# Nanobody variants against a RelE/StbE family toxin

The target is a bacterial RelE/StbE family addiction module toxin: MKLKREKKFINDLSKARLSDSEFNKMIEYFSLLVNDKPLPPSANDHALNGEYAKYREFHIGGDKLVIYKIADDTIYLARIGTHAQLFK

The starting nanobody, numbered sequentially along its chain, is: QVQLVESGGGLVQPGGSLRLSCAASGFTVSSYVMTWVRQAPGKGPEWIAVIFADGTTFRTDSTKGRFTISRDNAKNTLYLQMTSLKPEDTALYYCAKLEVSGGELIIGYRGPGTQVTVSS

This is the structural model for those sequences.
Amino acid sequence: MKLKREKKFINDLSKARLSDSEFNKMIEYFSLLVNDKPLPPSANDHALNGEYAKYREFHIGGDKLVIYKIADDTIYLARIGTHAQLFK
Amino acid sequence: QVQLVESGGGLVQPGGSLRLSCAASGFTVSSYVMTWVRQAPGKGPEWIAVIFADGTTFRTDSTKGRFTISRDNAKNTLYLQMTSLKPEDTALYYCAKLEVSGGELIIGYRGPGTQVTVSS
């Protein structure tokens, strides 16, 4: 699968302060997704509803999470940040 | 036979720049997730930057945007462009091919590394 960074994700990431552990988890989970592998239970990967219907989220440590969707062999990275930042 | 050979390290003054190279043979770098890792004396390994098969890159915040990963597919070579080097960047730098094994991401193969020393 391919990765596609959406505009809001690029902006979110530029402002994010990821610890080394959070960065490593993010890379690990992106790598699993591009290889069609399941995320571990600790990622708490699950579907969203409401304004993010058709999207999913996973957690990379602390209160940080990534919002994404998969369509047509592409992983669209929509948002990254804390729950408070993303679900105001 | 898979082989990764790093080069471009050396002694550099603070504020200087270096470009590290990682020449690969036995596999195609653009088919895998590739990374640069550094290890300073007395510290664990630190992932610096990652490039995915589709060319998407990510880098750690700890280098404050000073390091950029890239590759040249025609030369089967990975690069790390380092700028504004600081003494805390002193470390052994190596490239690695990442693999999925048993549902986990692991370092599948790494090179011997090239030393970067930042000192006045």

Every structure here is a prediction, and every verdict on binding is computed from those structures rather than measured.

## The CDR2 face and its CDR3 neighbor

The first step makes two mutations in the starting binder's CDR2, Phe58Leu and Arg59Gly. Phe58 lies against a broad, mostly hydrophobic target patch that includes Leu3, Phe9, Phe23, Ile27 and Phe30, while Arg59 only grazes Phe23. The variant is predicted to have much lower affinity, and it cannot be placed reliably on the target. Leucine may be too small for the patch, though glycine could also loosen the binder's backbone.

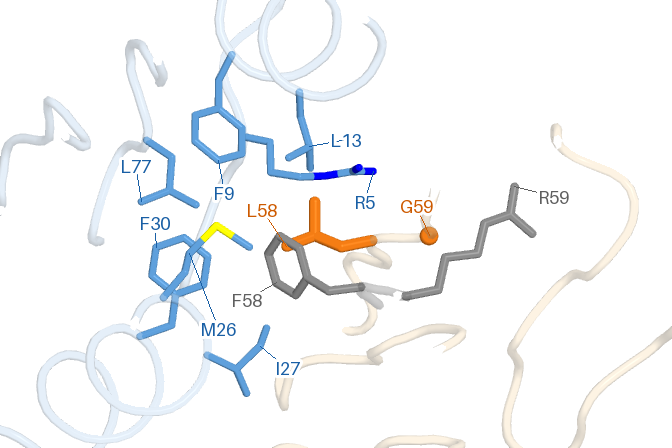
Phe58Leu and Arg59Gly, with old side chains in gray, new ones in orange, and target residues including Phe9, Ile27 and Phe30 in blue. Each close-up shows one of several predicted models, with close polar atoms joined by dashes; the text follows the consensus of the predictions, so the two can differ.

The next step pairs Thr56Tyr with Thr57Ser. Binder Thr56 rests against the target's Leu3 and Arg5, and Thr57 hydrogen-bonds to Arg5 through its backbone. Placed in the running best, still the starting design, the pair seems strongly unfavorable to predicted binding. No dependable binding mode emerges. Serine could in principle keep a backbone bond, so crowding by tyrosine is a plausible cause, but neither mutation is tested alone.

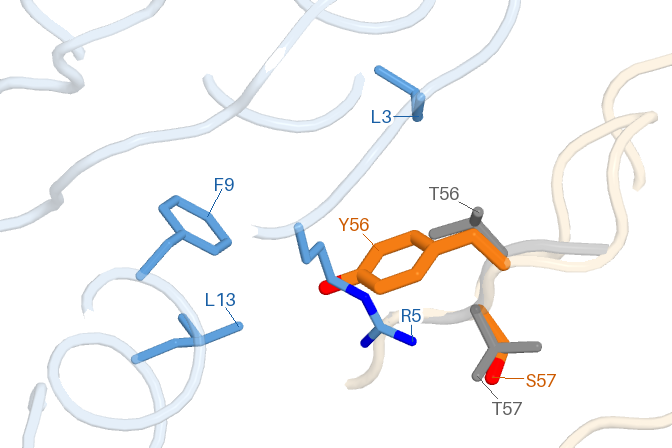
Thr56Tyr and Thr57Ser, overlaid on the earlier pose beside target Leu3 and Arg5.

Phe58Lys comes with Leu105Val, changing the ring on the hydrophobic patch and a CDR3 leucine that touches target Ile27, Glu28 and Ser31. Together they are expected to render the binder far less potent, and its position becomes uncertain. Burying a charged lysine among hydrophobic side chains is probably costly, and valine may fall short of the surface that leucine reaches.

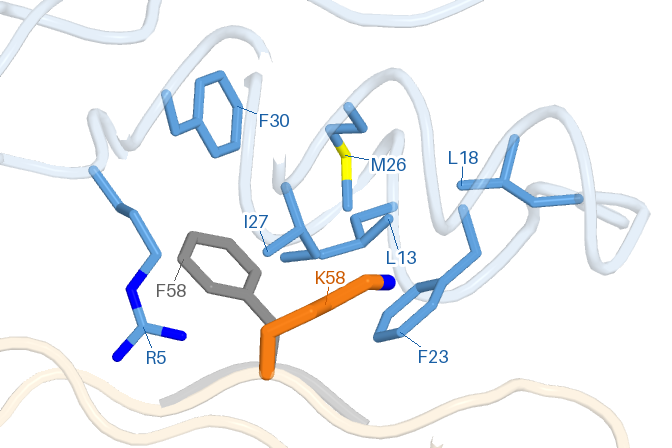
Phe58Lys, superimposed on the earlier pose near target Phe23, Met26, Ile27 and Phe30.

Phe52Trp and Phe58Tyr alter both CDR2 phenylalanines. Binder Phe52 contacts the target's Leu3, Ile27, Phe30, Ser31 and Val34, a surface that overlaps the one under Phe58. In the modelled complex this is a strongly affinity-reducing change, with no trustworthy placement. Aromatic character alone appears insufficient: the larger indole, the added hydroxyl or both may fit poorly.

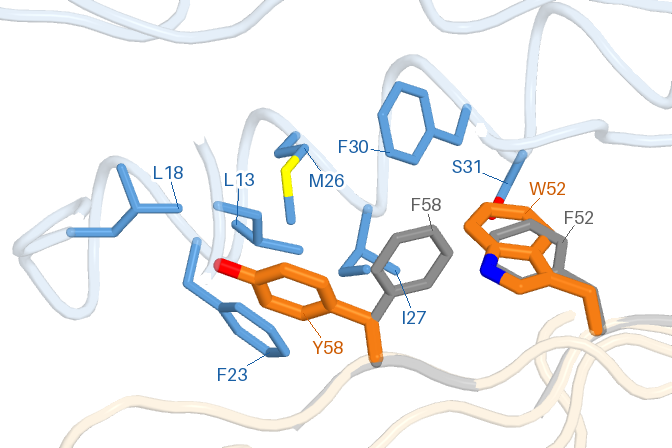
Phe52Trp and Phe58Tyr, laid onto the earlier pose with target Phe23, Ile27, Phe30 and Ser31.

Leu105Lys changes only the binder leucine that meets Ile27, Glu28 and Ser31 on the target's helix. It seems highly unfavorable to computed binding, and the complex is left poorly defined. Although a lysine might pair with Glu28, the site likely needs leucine's branched, nonpolar surface against Ile27. The starting design remains the running best.

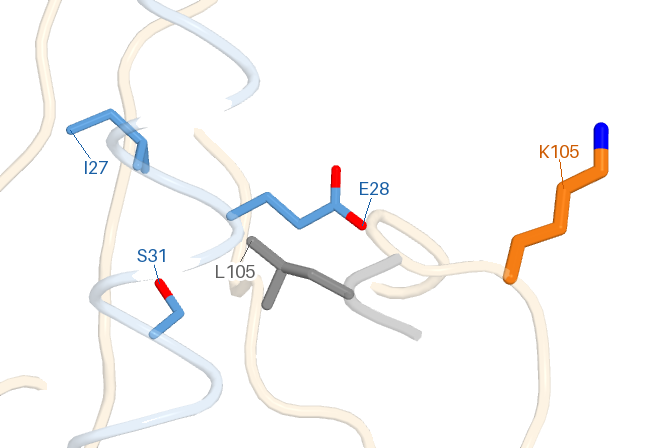
Leu105Lys, overlaid on the earlier pose next to target Ile27, Glu28 and Ser31.

## Along CDR3

This step combines Val100His and Glu104Arg. Binder Val100 touches the target's Leu32, Asn35 and Lys37, whereas Glu104 has no lasting partner on the target. The mutations render the binder far more potent in the prediction, and both are carried forward in a new running best.

His100 hydrogen-bonds to target Ser31 and sits against Ser31 and Leu32, while Arg104 forms a salt bridge with target Glu28. Elsewhere, binder Phe58 loses contact with target Met26. The gain probably comes from matching the polar side of the helix, with a positive charge replacing a negative one near Glu28, although this step cannot divide the credit.

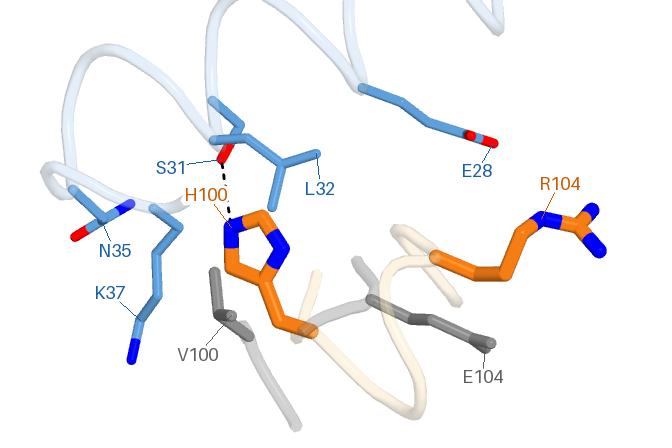
Val100His and Glu104Arg with target Glu28, Ser31, Leu32, Asn35 and Lys37.

Gly108Ala adds a methyl group at a CDR3 position that makes no consistent contact with the target. This is predicted to be an affinity-enhancing change, and it joins the running best. Ala108 makes no consistent contact either. Binder Phe58 picks up a contact with target Phe9, but the contacts offer no direct explanation. One possibility is that alanine, being less flexible than glycine, steadies the loop.

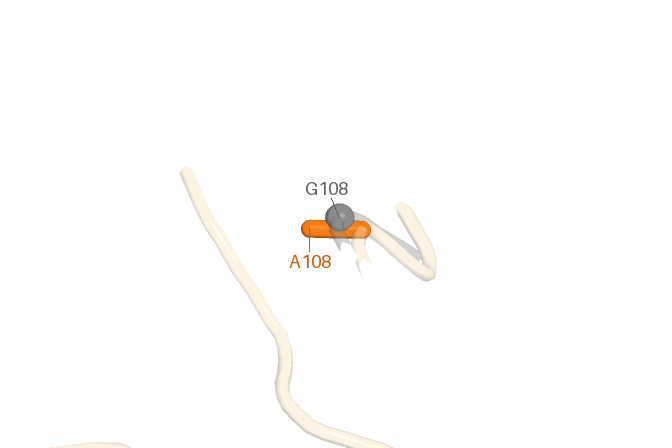
Gly108Ala, with no target residue near enough to be drawn.

## The CDR2 aromatic rings

Phe58Asn puts a small amide in place of the binder ring, which in the running best touches target Leu3, Arg5, Phe9, Phe23, Met26, Ile27, Phe30 and Leu77. The mutation seems very unfavorable to predicted binding, and no clear docking arrangement remains. As a lone change, it shows that this position matters in its own right, presumably because asparagine cannot cover so much nonpolar surface.

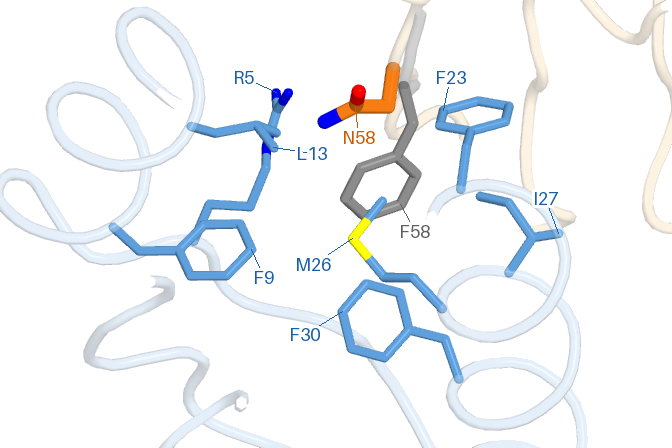
Phe58Asn, set onto the earlier pose among target Phe9, Phe23, Met26, Ile27 and Phe30.

Phe52His changes the binder's other CDR2 ring, which spans target Leu3, Ile27, Phe30, Ser31 and Val34. It is expected to make the binder much less potent, and the model settles on no convincing pose. Histidine is also flat and aromatic, but it is smaller and more polar, which likely suits this greasy surface poorly.

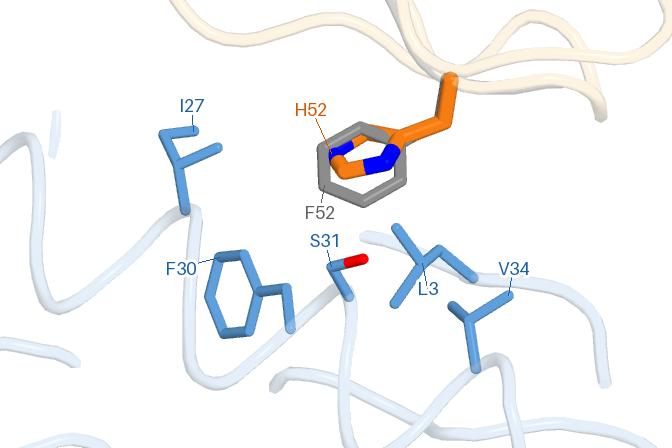
Phe52His, overlaid on the earlier pose with target Leu3, Ile27, Phe30, Ser31 and Val34.

## Across both loops

Asp54Gly is paired with His100Val, a return to the starting residue there. Binder Asp54 hydrogen-bonds to the backbone of target Leu3, and His100 bonds to target Ser31. In the computed complex, the variant sharply reduces affinity. Neither new residue keeps a stable contact, and the binder shifts, bringing its Thr56 to the target's Met1 and Lys2 while its Trp47 leaves Asn24. Losing either hydrogen bond could contribute to the slip.

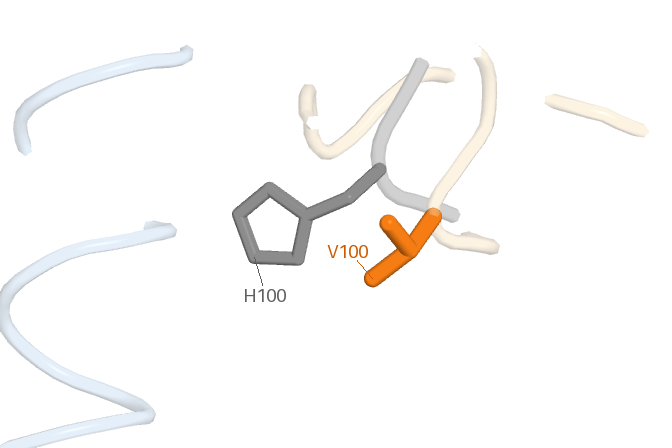
His100Val, with the old binder laid onto the new pose and no target residue close enough to show.

Arg59Ser shortens a binder side chain that only brushes target Phe23. In the running best, it seems inconsequential for predicted binding and is not kept. Ser59 brushes Phe23 just as lightly, although binder Trp47 and Phe58 lose touch with target Ile27 and Leu77, respectively. The arginine's length and charge apparently add little, which hints that Phe58Leu was the larger problem in the first step.

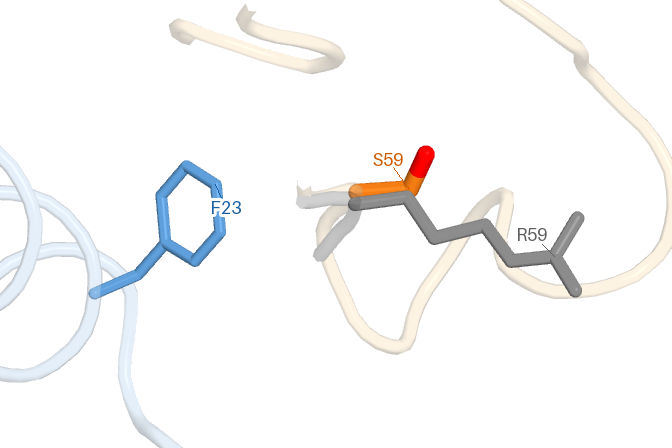
Arg59Ser beside target Phe23.

Phe58His places an imidazole where the binder's phenyl ring meets the target patch around Phe9, Phe23 and Phe30. It renders the binder far less potent by prediction, with no well-defined bound position. As at position 52, a smaller, polar ring appears unable to stand in for phenylalanine.

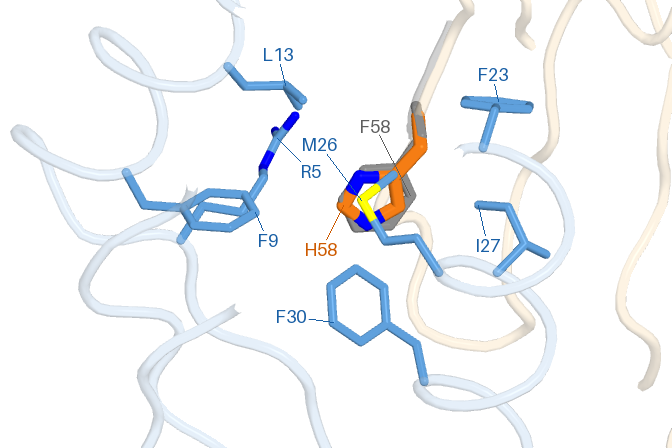
Phe58His, superimposed on the earlier pose amid target Phe9, Phe23, Ile27 and Phe30.

His100Leu and Arg104Pro replace the binder's partners for target Ser31 and Glu28. The modelled effect is a large reduction in affinity. Leu100 still touches Ser31 but cannot hydrogen-bond through its side chain, Pro104 has no regular target contact, and binder Phe58 parts from target Phe9. The missing polar bonds are a likely cause, and proline may also distort CDR3.

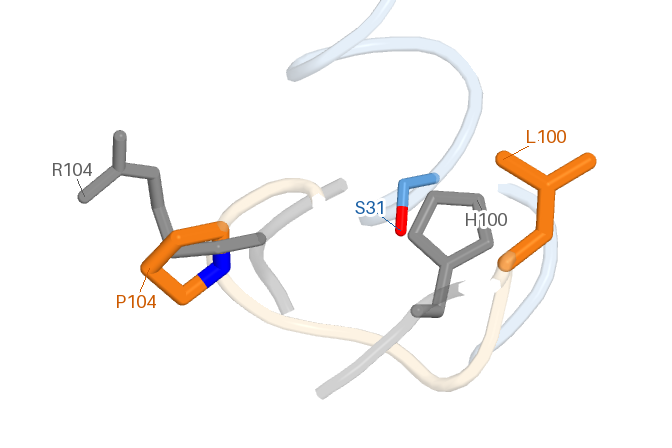
His100Leu and Arg104Pro near target Ser31, with the old binder laid onto the new pose.

Asp54Phe swaps the binder carboxylate that bonds to the backbone of target Leu3 for a phenyl ring. This seems strongly unfavorable to computed binding. Phe54 lies against target Met1 and Lys2, and binder Thr56 now bonds to the Leu3 backbone. Those new contacts apparently do not repay the loss of aspartate's hydrogen bond.

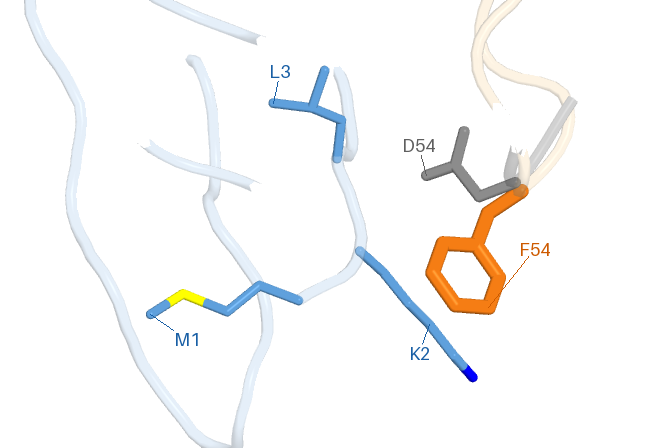
Asp54Phe with target Met1, Lys2 and Leu3.

Phe52Asn and Thr56Met change the binder ring that lies by target Phe30 and Val34 and the threonine that lies by Leu3 and Arg5. The pair is expected to leave the binder much less potent, and its placement is unreliable. Asparagine probably gives up too much hydrophobic contact, in line with Phe52His, while methionine's share is unknown.

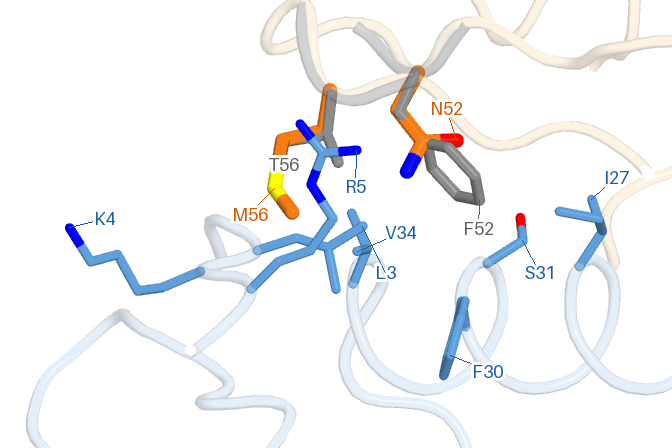
Phe52Asn and Thr56Met, overlaid on the earlier pose with target Leu3, Arg5, Phe30 and Val34.

Arg104Val alters only the binder residue that forms the salt bridge with target Glu28. For the predicted complex, this is a strongly affinity-reducing change. Val104 hardly reaches Glu28 and carries no charge. This isolates the value of arginine in the running best and suggests that its salt bridge contributed to the earlier CDR3 gain.

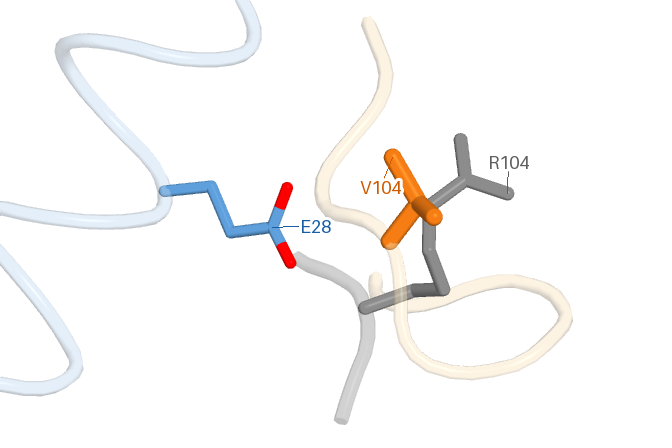
Arg104Val next to target Glu28.

## CDR2 and the target's N-terminal strand

Asp54Gln puts a longer, neutral side chain at the binder's hydrogen bond to the target Leu3 backbone. In the running best, it seems very unfavorable to modelled binding. Gln54 bonds instead to the backbones of target Met1 and Val34, and the pose shifts, separating binder Trp47 from target Asn24 and binder Val50 from target Phe23. Aspartate's short reach may help keep the wider interface aligned.

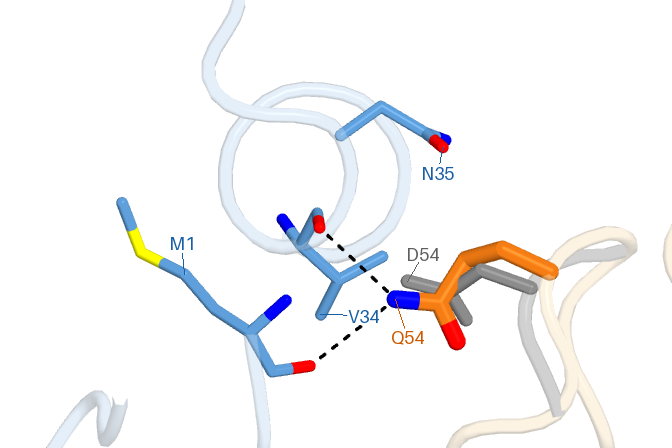
Asp54Gln with target Met1, Val34 and Asn35, the old binder laid onto the new pose.

Phe52Ser and Thr56Gly shrink two binder side chains that both touch target Leu3, with Phe52 also reaching the helix and Thr56 reaching Arg5. They are predicted to render the binder far less potent, and no credible bound arrangement appears. Such small residues probably leave the strand and helix poorly covered.

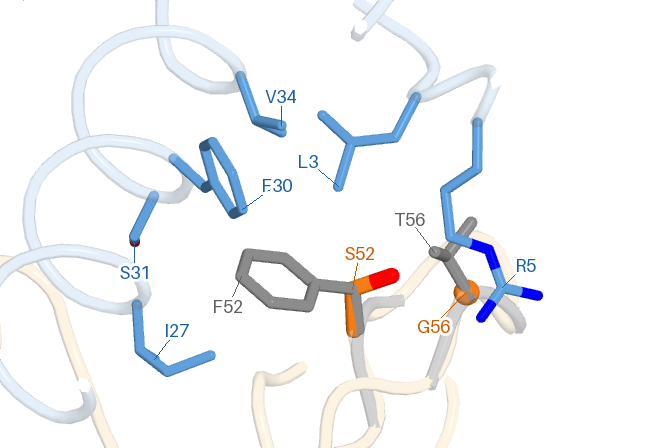
Phe52Ser and Thr56Gly, set onto the earlier pose near target Leu3, Arg5, Ile27 and Phe30.

Phe52Ile and Thr56Gln bring a branched hydrocarbon and an amide to those same strand and helix contacts. The variant greatly reduces computed affinity. Ile52 retains only target Phe30, while Gln56 touches target Leu3 and hydrogen-bonds to Arg5. Binder Asp54 and His100 gain contacts, but Trp47 loses target Asn24 and Ile27. Isoleucine seems to lack the ring's breadth, though glutamine may share the blame.

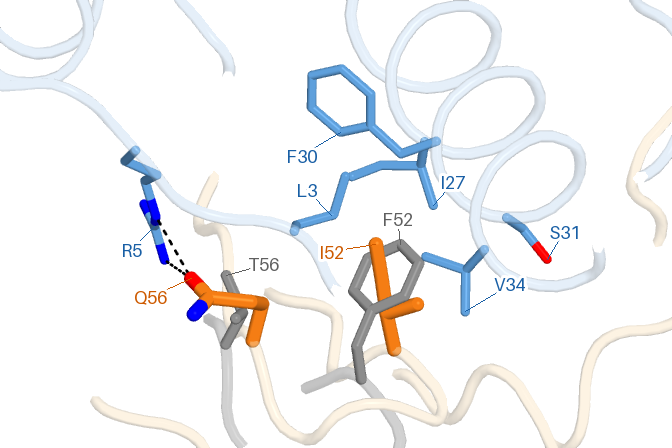
Phe52Ile and Thr56Gln with target Leu3, Arg5, Ile27, Phe30, Ser31 and Val34.

## The whole interface

The best design overall carries Val100His, Glu104Arg and Gly108Ala. Its interface is modelled with confidence, and it is predicted to bind far better than the start.

Its sequence is: QVQLVESGGGLVQPGGSLRLSCAASGFTVSSYVMTWVRQAPGKGPEWIAVIFADGTTFRTDSTKGRFTISRDNAKNTLYLQMTSLKPEDTALYYCAKLEHSGGRLIIAYRGPGTQVTVSS

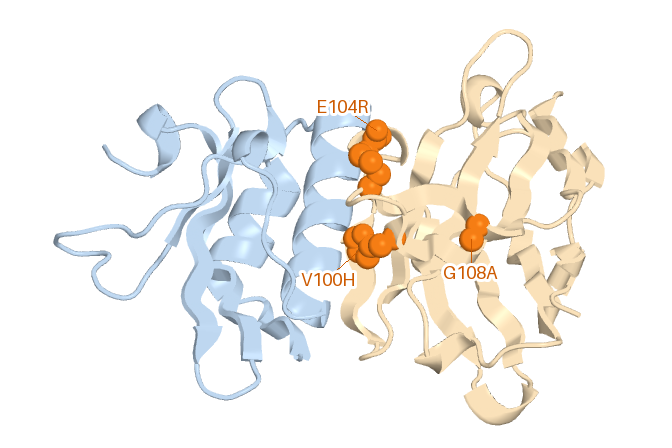
The final complex, with the target in pale blue, the binder in pale orange and the side chains changed by Val100His, Glu104Arg and Gly108Ala as orange spheres.

The predictions favor a binder with phenylalanines at 52 and 58, covering the target's hydrophobic surface around Leu3, Ile27 and Phe30. Beside them, they favor a short aspartate at 54 to bond to the target's strand backbone. The threonines at 56 and 57 look worth keeping, though they are only ever changed in pairs of mutations.

In CDR3, the preferred residues match the target's helix: arginine at 104 for Glu28, leucine at 105 for Ile27 and, on less direct evidence, a hydrogen-bonding histidine at 100 for Ser31. Alanine is preferred to glycine at 108 despite having no steady contact, and position 59 in CDR2 tolerates serine.

The predictions argue against smaller or polar replacements for either phenylalanine, lysine at 105, and giving up the salt bridge at 104. They also caution against trading Asp54's hydrogen bond for new contacts at the target's N-terminus, since a variant can gain contacts there and still fit worse overall.